Side-chain requirements of a minibinder for the LeuA allosteric domain

The site on the bacterial LeuA allosteric (dimerization) domain posed a problem of mixed chemistry. A binder had to cover a largely nonpolar helical face while accommodating the glutamates at its ends and an adjacent loop bearing a tryptophan. Nothing was measured in the laboratory: all structures and outcomes were computed predictions.

Target sequence: MTPEDLPFIIADVSGRTGEKVLTIKSCNIHSGIGIRPHAQIELEYQGKIHKEISEGDGGYDAFMNALTKITNRLGISIPKLIDYEVRIPPGGKTDALVETRITWNKSLDLEEDQTFKTMGVHPDQTVAAVHATEKMLNQILQPWQI

Starting 79-residue minibinder: SFDPARMSDAEFDRFEDAVLEVVYAEDPEAGRLYAAYLAGASARVRRHYEAFVRILRPLIRRWPREFYIYYQRWLRARQ

Structure prediction before any mutation:
């Protein structure tokens, strides 16, 4: 933990404490040596359950491909992923928490004022990325209106 | 100097309040949330604000030196 982490933690708390309009109910991601990565997801949105499966070039890619099938049906435009950063705290244990930070841009021309970040924390890097992605979806779907 | 081991609960509460003011000034979403809460916003907004503060205050107490540096950097940028 450093002072430079605090803006990301603050943004994560703000997104996490909001009322969710979209919830990833379950996610199974399979990857390994000699298998094609694939993912299954179950997502709740507007009181309805959506399920999808896809393959990908890695576990998170498979998850994003499955998610994209659902969001395309719902008319939800997924922002462009422009950066993906993983930080593992010092200490070297296999159960250490992984901080995954994803930078998103809502615009097709990558205007800087359309850039925002989400973060997930979990012992599994891919699960941390899924948490960061769920937060991104809830941020773009929930207007901050009085 | 800043010594969190010697701070009273009241001193910590004031420190947390000072840090929160910086958070509202520097994080656009937290700032909008706080402004909406002050304006007498919906029950949804009020629950979001209260949950945000309820989670963030213990984090300030967990990492008081890091939040102190964060606060001090903001003060120096304004001088």
């Amino acid at each position: 933990m450093t002072p430079e982490d605090l803006p990301f933690i603050i943004a994560d708390v703000s997104g996490r404490t909001g009322e969710k309009v979209l919830t990833i109910k379950s996610c199974n991601i399979h990857s390994g040596i000699g298998i094609r990565p694939h993912a299954q997801i179950e997502l709740e949105y507007q009181g309805k359950i959506h399920k999808e499966i896809s393959e990908g070039d890695g576990g998170y890619d498979a998850f994003m491909n499955a998610l994209t099938k659902i969001t395309n049906r719902l008319g939800i435009s997924i922002p462009k992923l422009i950066d993906y950063e993983v930080r593992i705290p010092p200490g070297g244990k296999t159960d250490a928490l992984v901080e995954t930070r994803i930078t998103w841009n809502k615009s097709l021309d990558l205007e800087e004022d359309q850039t925002f970040k989400t973060m997930g924390v979990h012992p599994d890097q891919t699960v941390a990325a899924v948490h960061a992605t769920e937060k991104m979806l809830n941020q773009i779907l929930q207007p901050w209106q009085i | 100097s800043f010594d969190p081991a010697r701070m009273s609960d009241a001193e910590f509460d004031r420190f947390e309040d000072a840090v929160l003011e910086v958070v509202y000034a520097e994080d656009p979403e937290a700032g909008r949330l706080y402004a909406a809460y002050l304006a007498g916003a919906s029950a949804r907004v009020r629950r979001h604000y209260e949950a945000f503060v309820r989670i963030l205050r213990p984090l300030i107490r967990r990492w008081p030196r890091e939040f102190y540096i964060y606060y001090q950097r903001w003060l120096r940028a304004r001088q």

In the starting model, binder Val23, Phe52, Ile55, Phe67 and Tyr70 covered the target helix carrying Leu6, Ile10, Val13 and Thr17. Binder His48 lay against target Thr17, Gly18 and Trp144, and binder Arg47 and Arg73 formed salt bridges with target Glu19 and Glu4, respectively. Each mutant was made from, and compared with, the best design so far.

The predicted outcome of Ala41→Val, Phe52→Ser and Tyr70→Glu was a large loss of binding. Loop residue Ala41 had only grazed target Ile146, but Phe52 in helix 3 had covered target Ile10, Val13 and Ser14, and Tyr70 in helix 4 had covered target Leu6 and Ile10. The mutant could not be placed reliably. Replacing aromatic rings with polar groups probably left the nonpolar face poorly covered, although the substitutions could not be judged separately.

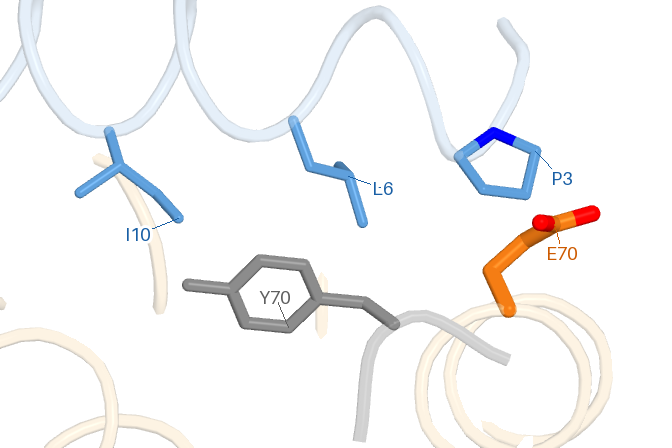
Tyr70→Glu overlaid on the earlier pose near target Pro3, Leu6 and Ile10, with the old side chain gray, the new one orange and target residues blue. Each close-up shows one of several predicted models, with close polar atoms joined by dashes; the description keeps to bonds found in a majority of the models.

With Tyr70→Trp alone, the modelled result was essentially no change in binding. The indole rested on target Leu6 and Ile10 as the phenol had, suggesting room for a larger ring. Elsewhere, binder His48 lost its hydrogen bond to the target Ser14 backbone, and binder Ile55 lost contact with target Thr17. The starting design was retained.

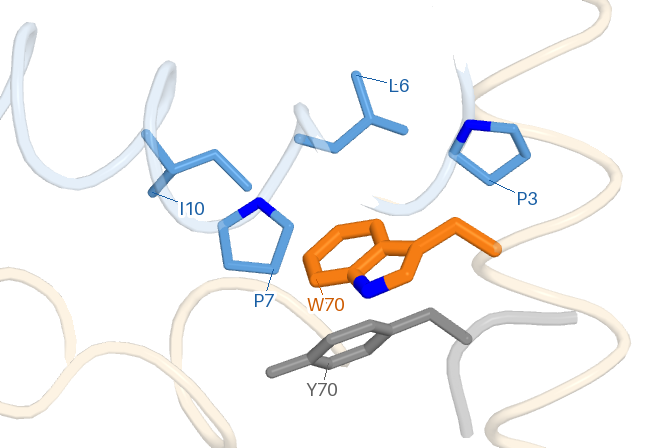
Tyr70→Trp with target Pro3, Leu6, Pro7 and Ile10.

In terms of predicted binding, the helix 3 combination Arg44→Gln, Ala51→Tyr and Ile55→Val was a step backward. Arg44 had hydrogen-bonded to the backbone of target Pro143, Ala51 had sat against target Thr17, and Ile55 against target Val13 and Thr17. The new arrangement was uncertain. Tyrosine may have crowded a space suited to a methyl group, or valine may have fallen short of the target helix.

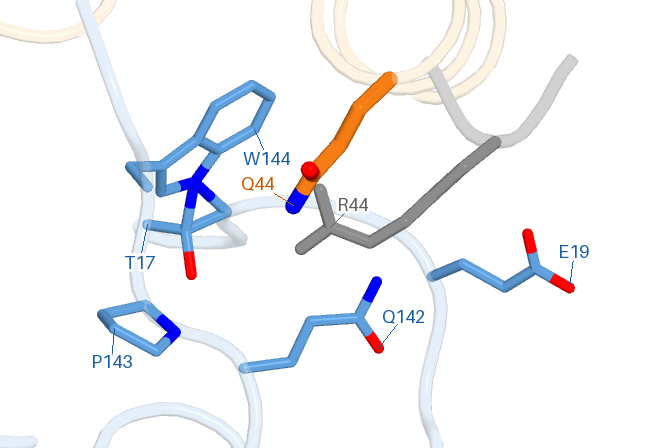
Arg44→Gln with target Glu19, Gln142, Pro143 and Trp144.

Given Glu29→Ile, Ala41→Asp and Arg47→Tyr, computed binding dropped. Glu29 in helix 2 had hydrogen-bonded to target Trp144, Ala41 had been marginal, and Arg47 in helix 3 had paired with target Glu19. No dependable complex emerged. Isoleucine has no hydrogen-bonding side chain and tyrosine cannot form a salt bridge, so either could have contributed.

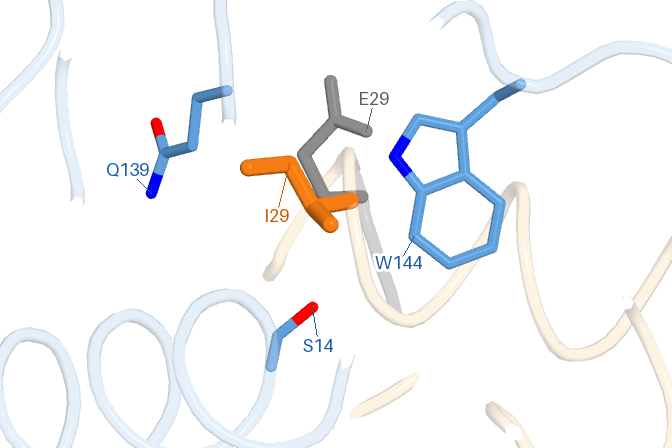
Glu29→Ile overlaid on the earlier pose near target Ser14, Gln139 and Trp144.

Where Phe52→Tyr, Tyr70→Lys and Arg73→Ala were made together, predicted affinity fell steeply. The mutant added a hydroxyl to the ring facing target Ile10 and Val13, put a charge beside target Leu6, and removed the helix 4 partner of target Glu4. Each was a plausible liability, but the pose was unresolved and none could be singled out.

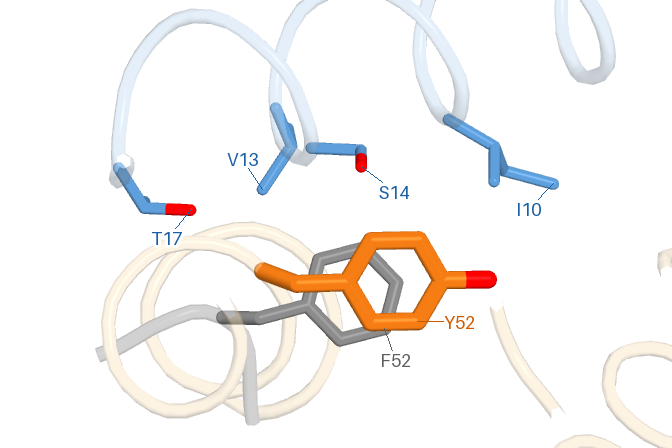
Phe52→Tyr overlaid on the earlier pose near target Ile10, Val13, Ser14 and Thr17.

When Glu66→Asp was introduced into helix 4, modelled binding declined. Glu66 had lain along target Met1, Thr2 and Pro3, whereas the mutant had no well-defined placement. Because the charge was conserved, the result suggested a role for glutamate's extra methylene, either in reaching the target's N terminus or in stabilizing the binder helix.

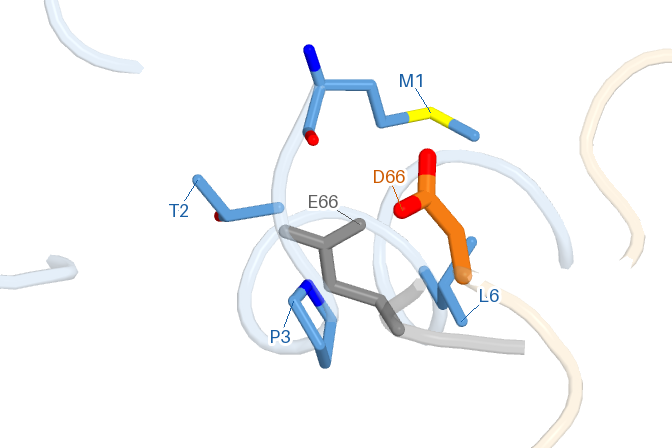
Glu66→Asp with target Met1, Thr2, Pro3 and Leu6.

The computed outcome of Tyr70→Phe was a loss of binding, and the complex became uncertain. The packing of Tyr70 on target Leu6 and Ile10 did not explain this, since its hydroxyl had no identified partner. Tyrosine and tryptophan both extend beyond a plain phenyl ring and carry a polar group, and either feature may have mattered.

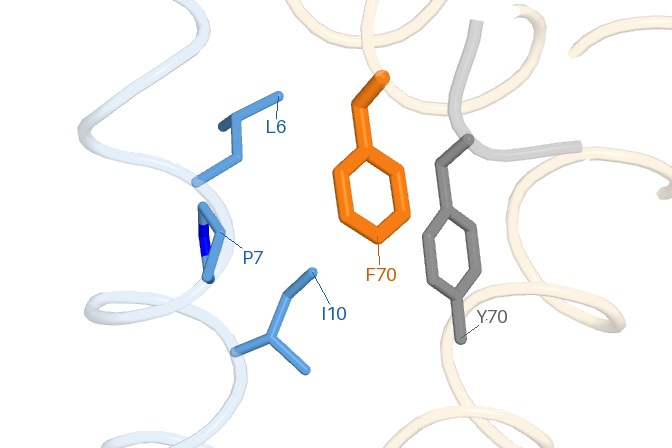
Tyr70→Phe with target Leu6, Pro7 and Ile10.

Combining Asp27→Lys, Phe67→Ser and Ile69→Trp was predicted to cause a large loss of binding. Loop residue Asp27 had touched target Ile10, while Phe67 and Ile69 in helix 4 had rested on target Leu6 and Pro3, respectively. The model settled on no clear pose. Uncovering target Leu6 was a possible cause, inseparable from the charge reversal and the added bulk.

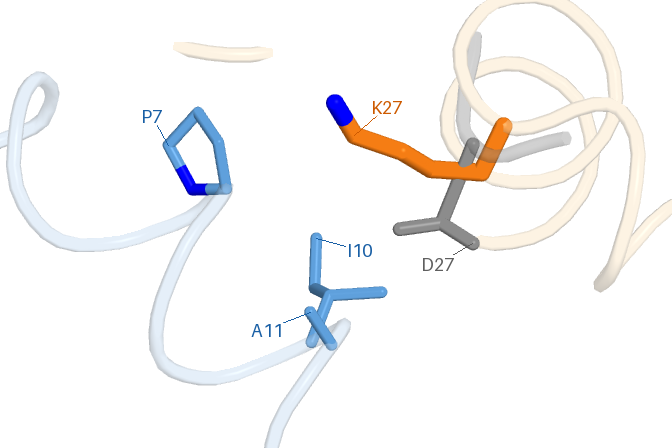
Asp27→Lys overlaid on the earlier pose near target Pro7, Ile10 and Ala11.

For predicted binding, Leu33→Ile, Leu59→His and Ile69→Met together were a major step backward. Leu33 in helix 2 had leaned on target Trp144, Leu59 in helix 3 had brushed target Ile9 and Val13, and Ile69 had met target Pro3. The new contacts could not be established. Altered side-chain shape or a polar imidazole in nonpolar surroundings may have been responsible.

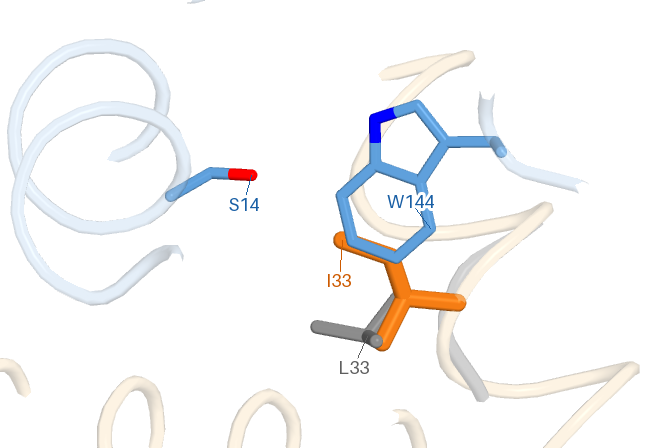
Leu33→Ile overlaid on the earlier pose near target Ser14 and Trp144.

Given Glu29→Gln, computed binding rose sharply. Glutamate had hydrogen-bonded to target Trp144; glutamine instead packed against target Phe116 and hydrogen-bonded to target Gln145. Binder Arg32 gained packing on target Trp144, although it also approached the like charge of target Lys106, and binder Arg44 settled against target Pro143. A neutral amide probably suited these aromatic surroundings because it is less costly to shield from water than a carboxylate, yet still forms hydrogen bonds. This mutant became the best design so far.

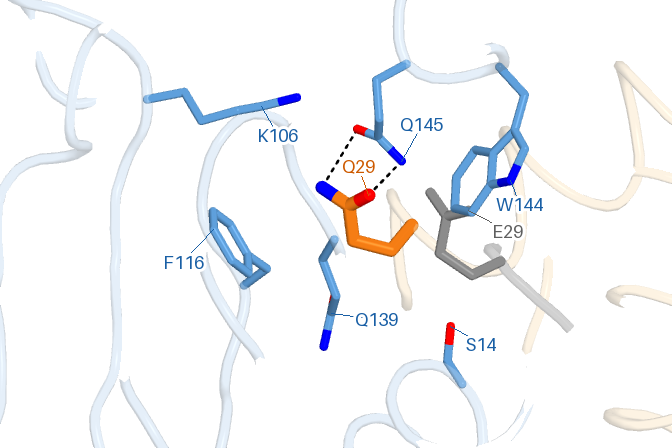
Glu29→Gln with target Lys106, Phe116, Trp144 and Gln145.

Where Arg44→Ala, Trp63→Phe and Tyr70→Trp were added, predicted affinity climbed. Arg44 had by then packed on target Glu19 and Pro143 and formed a salt bridge with that glutamate, which alanine merely skimmed. In the binder's loop, Phe63 kept the contact of Trp63 with target Met1 but not with Ile9. Trp70 still covered target Leu6 and Ile10, and binder Ala36 lost its contact with target Trp144. These contacts did not explain the gain, and Tyr70→Trp alone had been neutral in the starting design. All three substitutions were carried forward without individual credit.

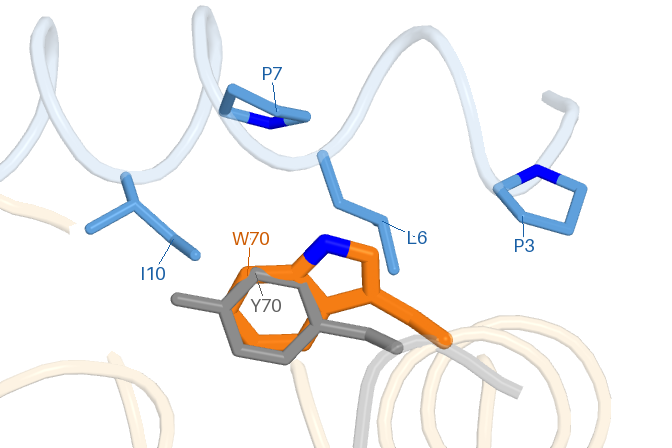
Tyr70→Trp with target Pro3, Leu6, Pro7 and Ile10.

When Phe67→Trp was introduced, modelled binding declined. Phenylalanine had contacted target Leu6, and tryptophan reached both Leu6 and Ile10. Broader contact therefore did not ensure a better prediction, perhaps because the indole fitted awkwardly near binder Trp70, which covered the same target residues.

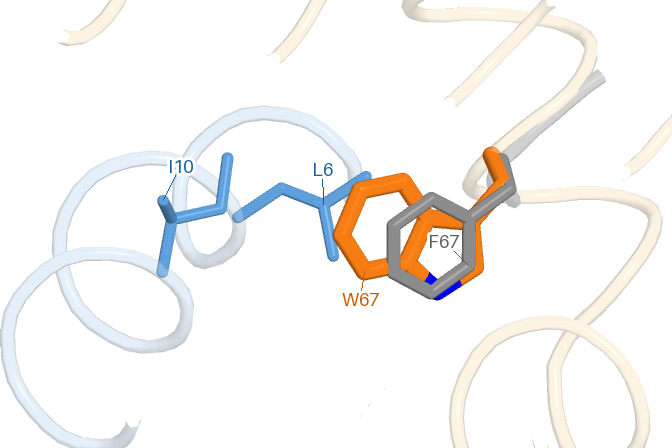
Phe67→Trp with target Leu6 and Ile10.

The predicted outcome of Leu56→Met in helix 3 was a large loss of binding. Leucine had lightly touched target Ile10 and Val13, and methionine packed on Val13. Binder Asp27 and Gln29 gained hydrogen bonds to target Ser14 and Gln139, respectively. However, binder Gln29 left target Phe116, binder Arg32 left target Trp144, and binder His48 lost its hydrogen bond to target Thr17. These distant changes suggested that the branched leucine helped position the binder's helices.

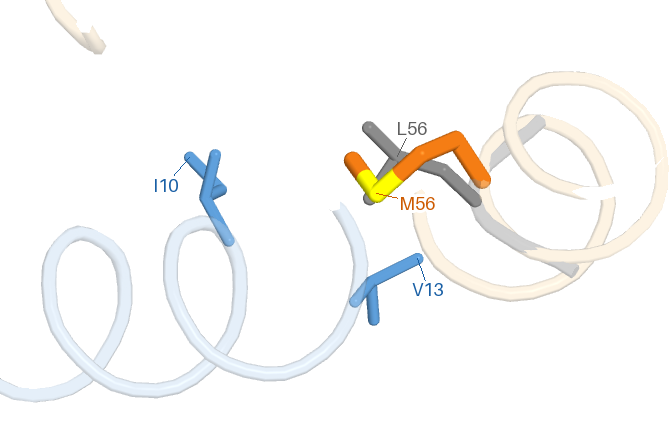
Leu56→Met with target Ile10 and Val13.

With Asp27→Pro, the computed result was a large loss of binding. Proline kept the contact with target Ile10 and added Ala11, while binder Trp70 reached target Pro7. Binder Gln29 switched its hydrogen bond from target Gln145 to Gln139. The contacts offered little explanation, but a proline directly before binder Pro28 may have constrained the entry into helix 2.

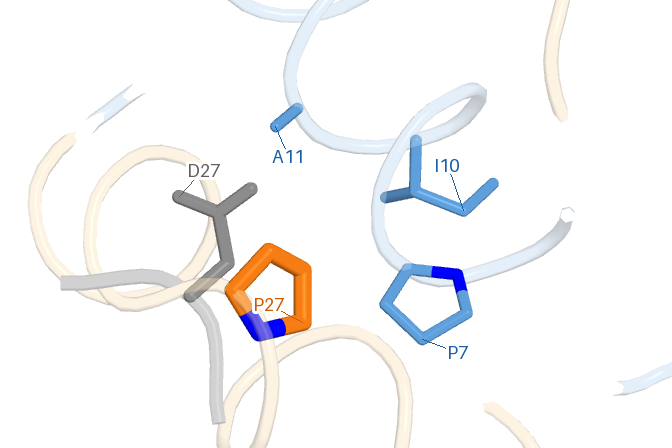
Asp27→Pro with target Pro7, Ile10 and Ala11.

In terms of predicted binding, Phe52→Glu fell far behind the best design so far. Glutamate still touched target Val13 and Ser14 and hydrogen-bonded to the latter, but the ring's contact with target Ile10 was gone. Binder Leu56 gained packing on target Val13. The new hydrogen bond apparently could not repay the cost of placing a charge against a nonpolar surface.

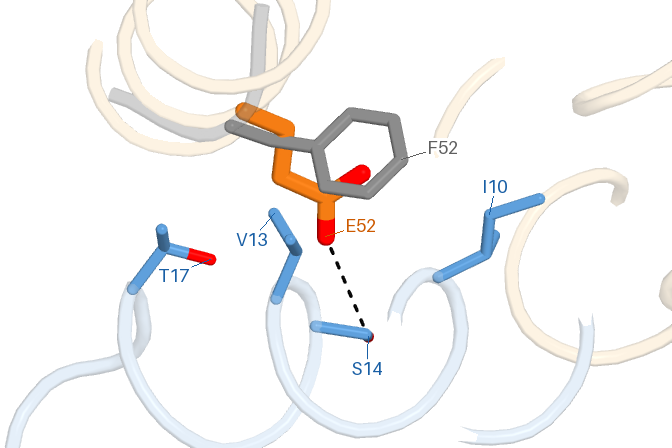
Phe52→Glu with target Ile10, Val13, Ser14 and Thr17.

Given His48→Tyr in helix 3, modelled binding dropped sharply. Histidine had hydrogen-bonded to target Thr17 and the backbone of target Ser14 and Gly18, while packing on Thr17, Gly18 and Trp144. Tyrosine retained only the packing on target Thr17 and Trp144, and binder Gln29 came away from target Phe116. The compact imidazole, able to donate and accept hydrogen bonds, seemed to match the end of the target helix in a way the longer phenol could not.

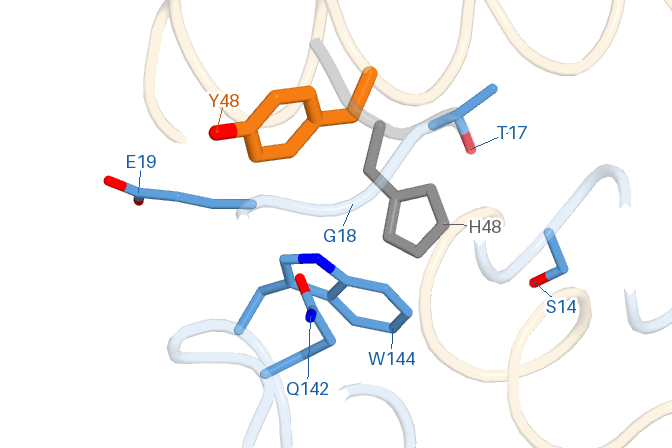
His48→Tyr with target Ser14, Thr17, Gly18 and Trp144.

Where Val23→Asp was made in helix 1, predicted affinity fell steeply. Valine had packed against target Ile10, and the mutant had no reliable pose. As at binder position 52, a carboxylate was probably ill suited to the surroundings of this isoleucine.

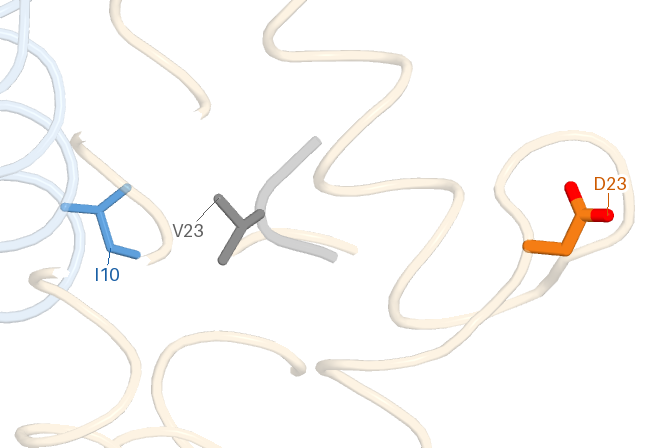
Val23→Asp overlaid on the earlier pose near target Ile10.

When Phe63→Ser was introduced, computed binding declined greatly. The ring had rested on target Met1, and the serine mutant could not be placed with confidence. Both tryptophan and phenylalanine had supported a complex, which suggested that this loop position needed nonpolar bulk, whether to cover the methionine or to brace the binder.

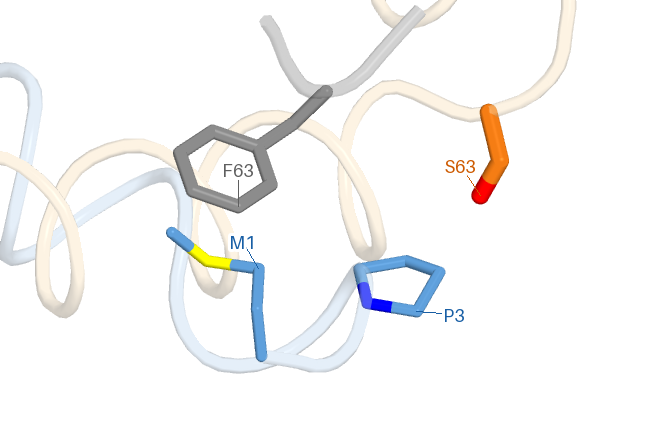
Phe63→Ser overlaid on the earlier pose near target Met1 and Pro3.

The predicted outcome of Ala30→Val in helix 2 was improved binding. Alanine had made no persistent target contact, whereas valine lightly touched target Ile10 and Ser14, and binder Asp27 no longer packed on Ile10. Valine may have filled a small gap and given the isoleucine a less polar neighbor, although the contact was too light to establish this. The substitution was kept.

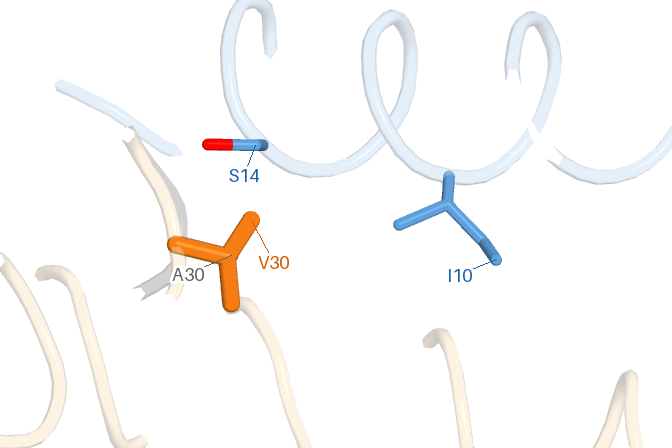
Ala30→Val with target Ile10 and Ser14.

This mutant was the best design overall, carrying Glu29→Gln, Ala30→Val, Arg44→Ala, Trp63→Phe and Tyr70→Trp. Its interface was modelled with confidence, and its predicted binding was far better than that of the starting design.

Final sequence: SFDPARMSDAEFDRFEDAVLEVVYAEDPQVGRLYAAYLAGASAAVRRHYEAFVRILRPLIRRFPREFYIWYQRWLRARQ

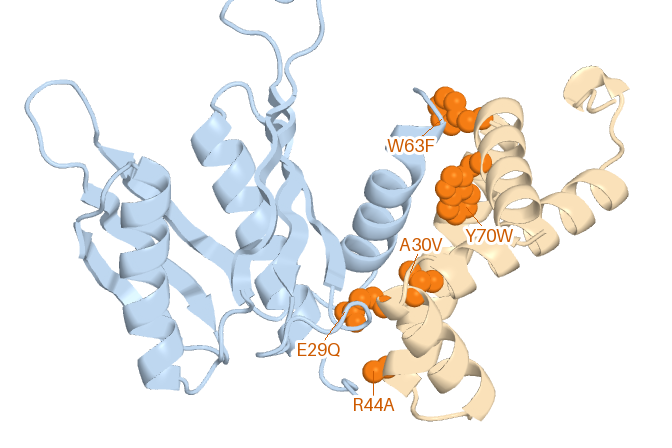
The final complex, with the target pale blue, the binder pale orange and the side chains that differ from the start as orange spheres.

Overall, the predictions favored close-fitting, largely nonpolar coverage of target Leu6, Ile10 and Val13, supplied by binder Val23, Phe52, Ile55, Phe67 and a tyrosine or tryptophan at position 70, with Val30 alongside. At the target's N terminus, they favored an aromatic residue at binder position 63 and glutamate over aspartate at 66. The polar positions were best served by histidine at binder position 48, against target Thr17 and Gly18, and neutral glutamine at 29, beside target Phe116. The salt bridges from binder Arg47 and Arg73 to target Glu19 and Glu4 persisted but were never tested alone. The predictions disfavored carboxylates at binder positions 23 and 52, larger rings at 48 and 67, serine at 63, phenylalanine at 70, methionine at 56 and proline at 27, even where such substitutions added contacts.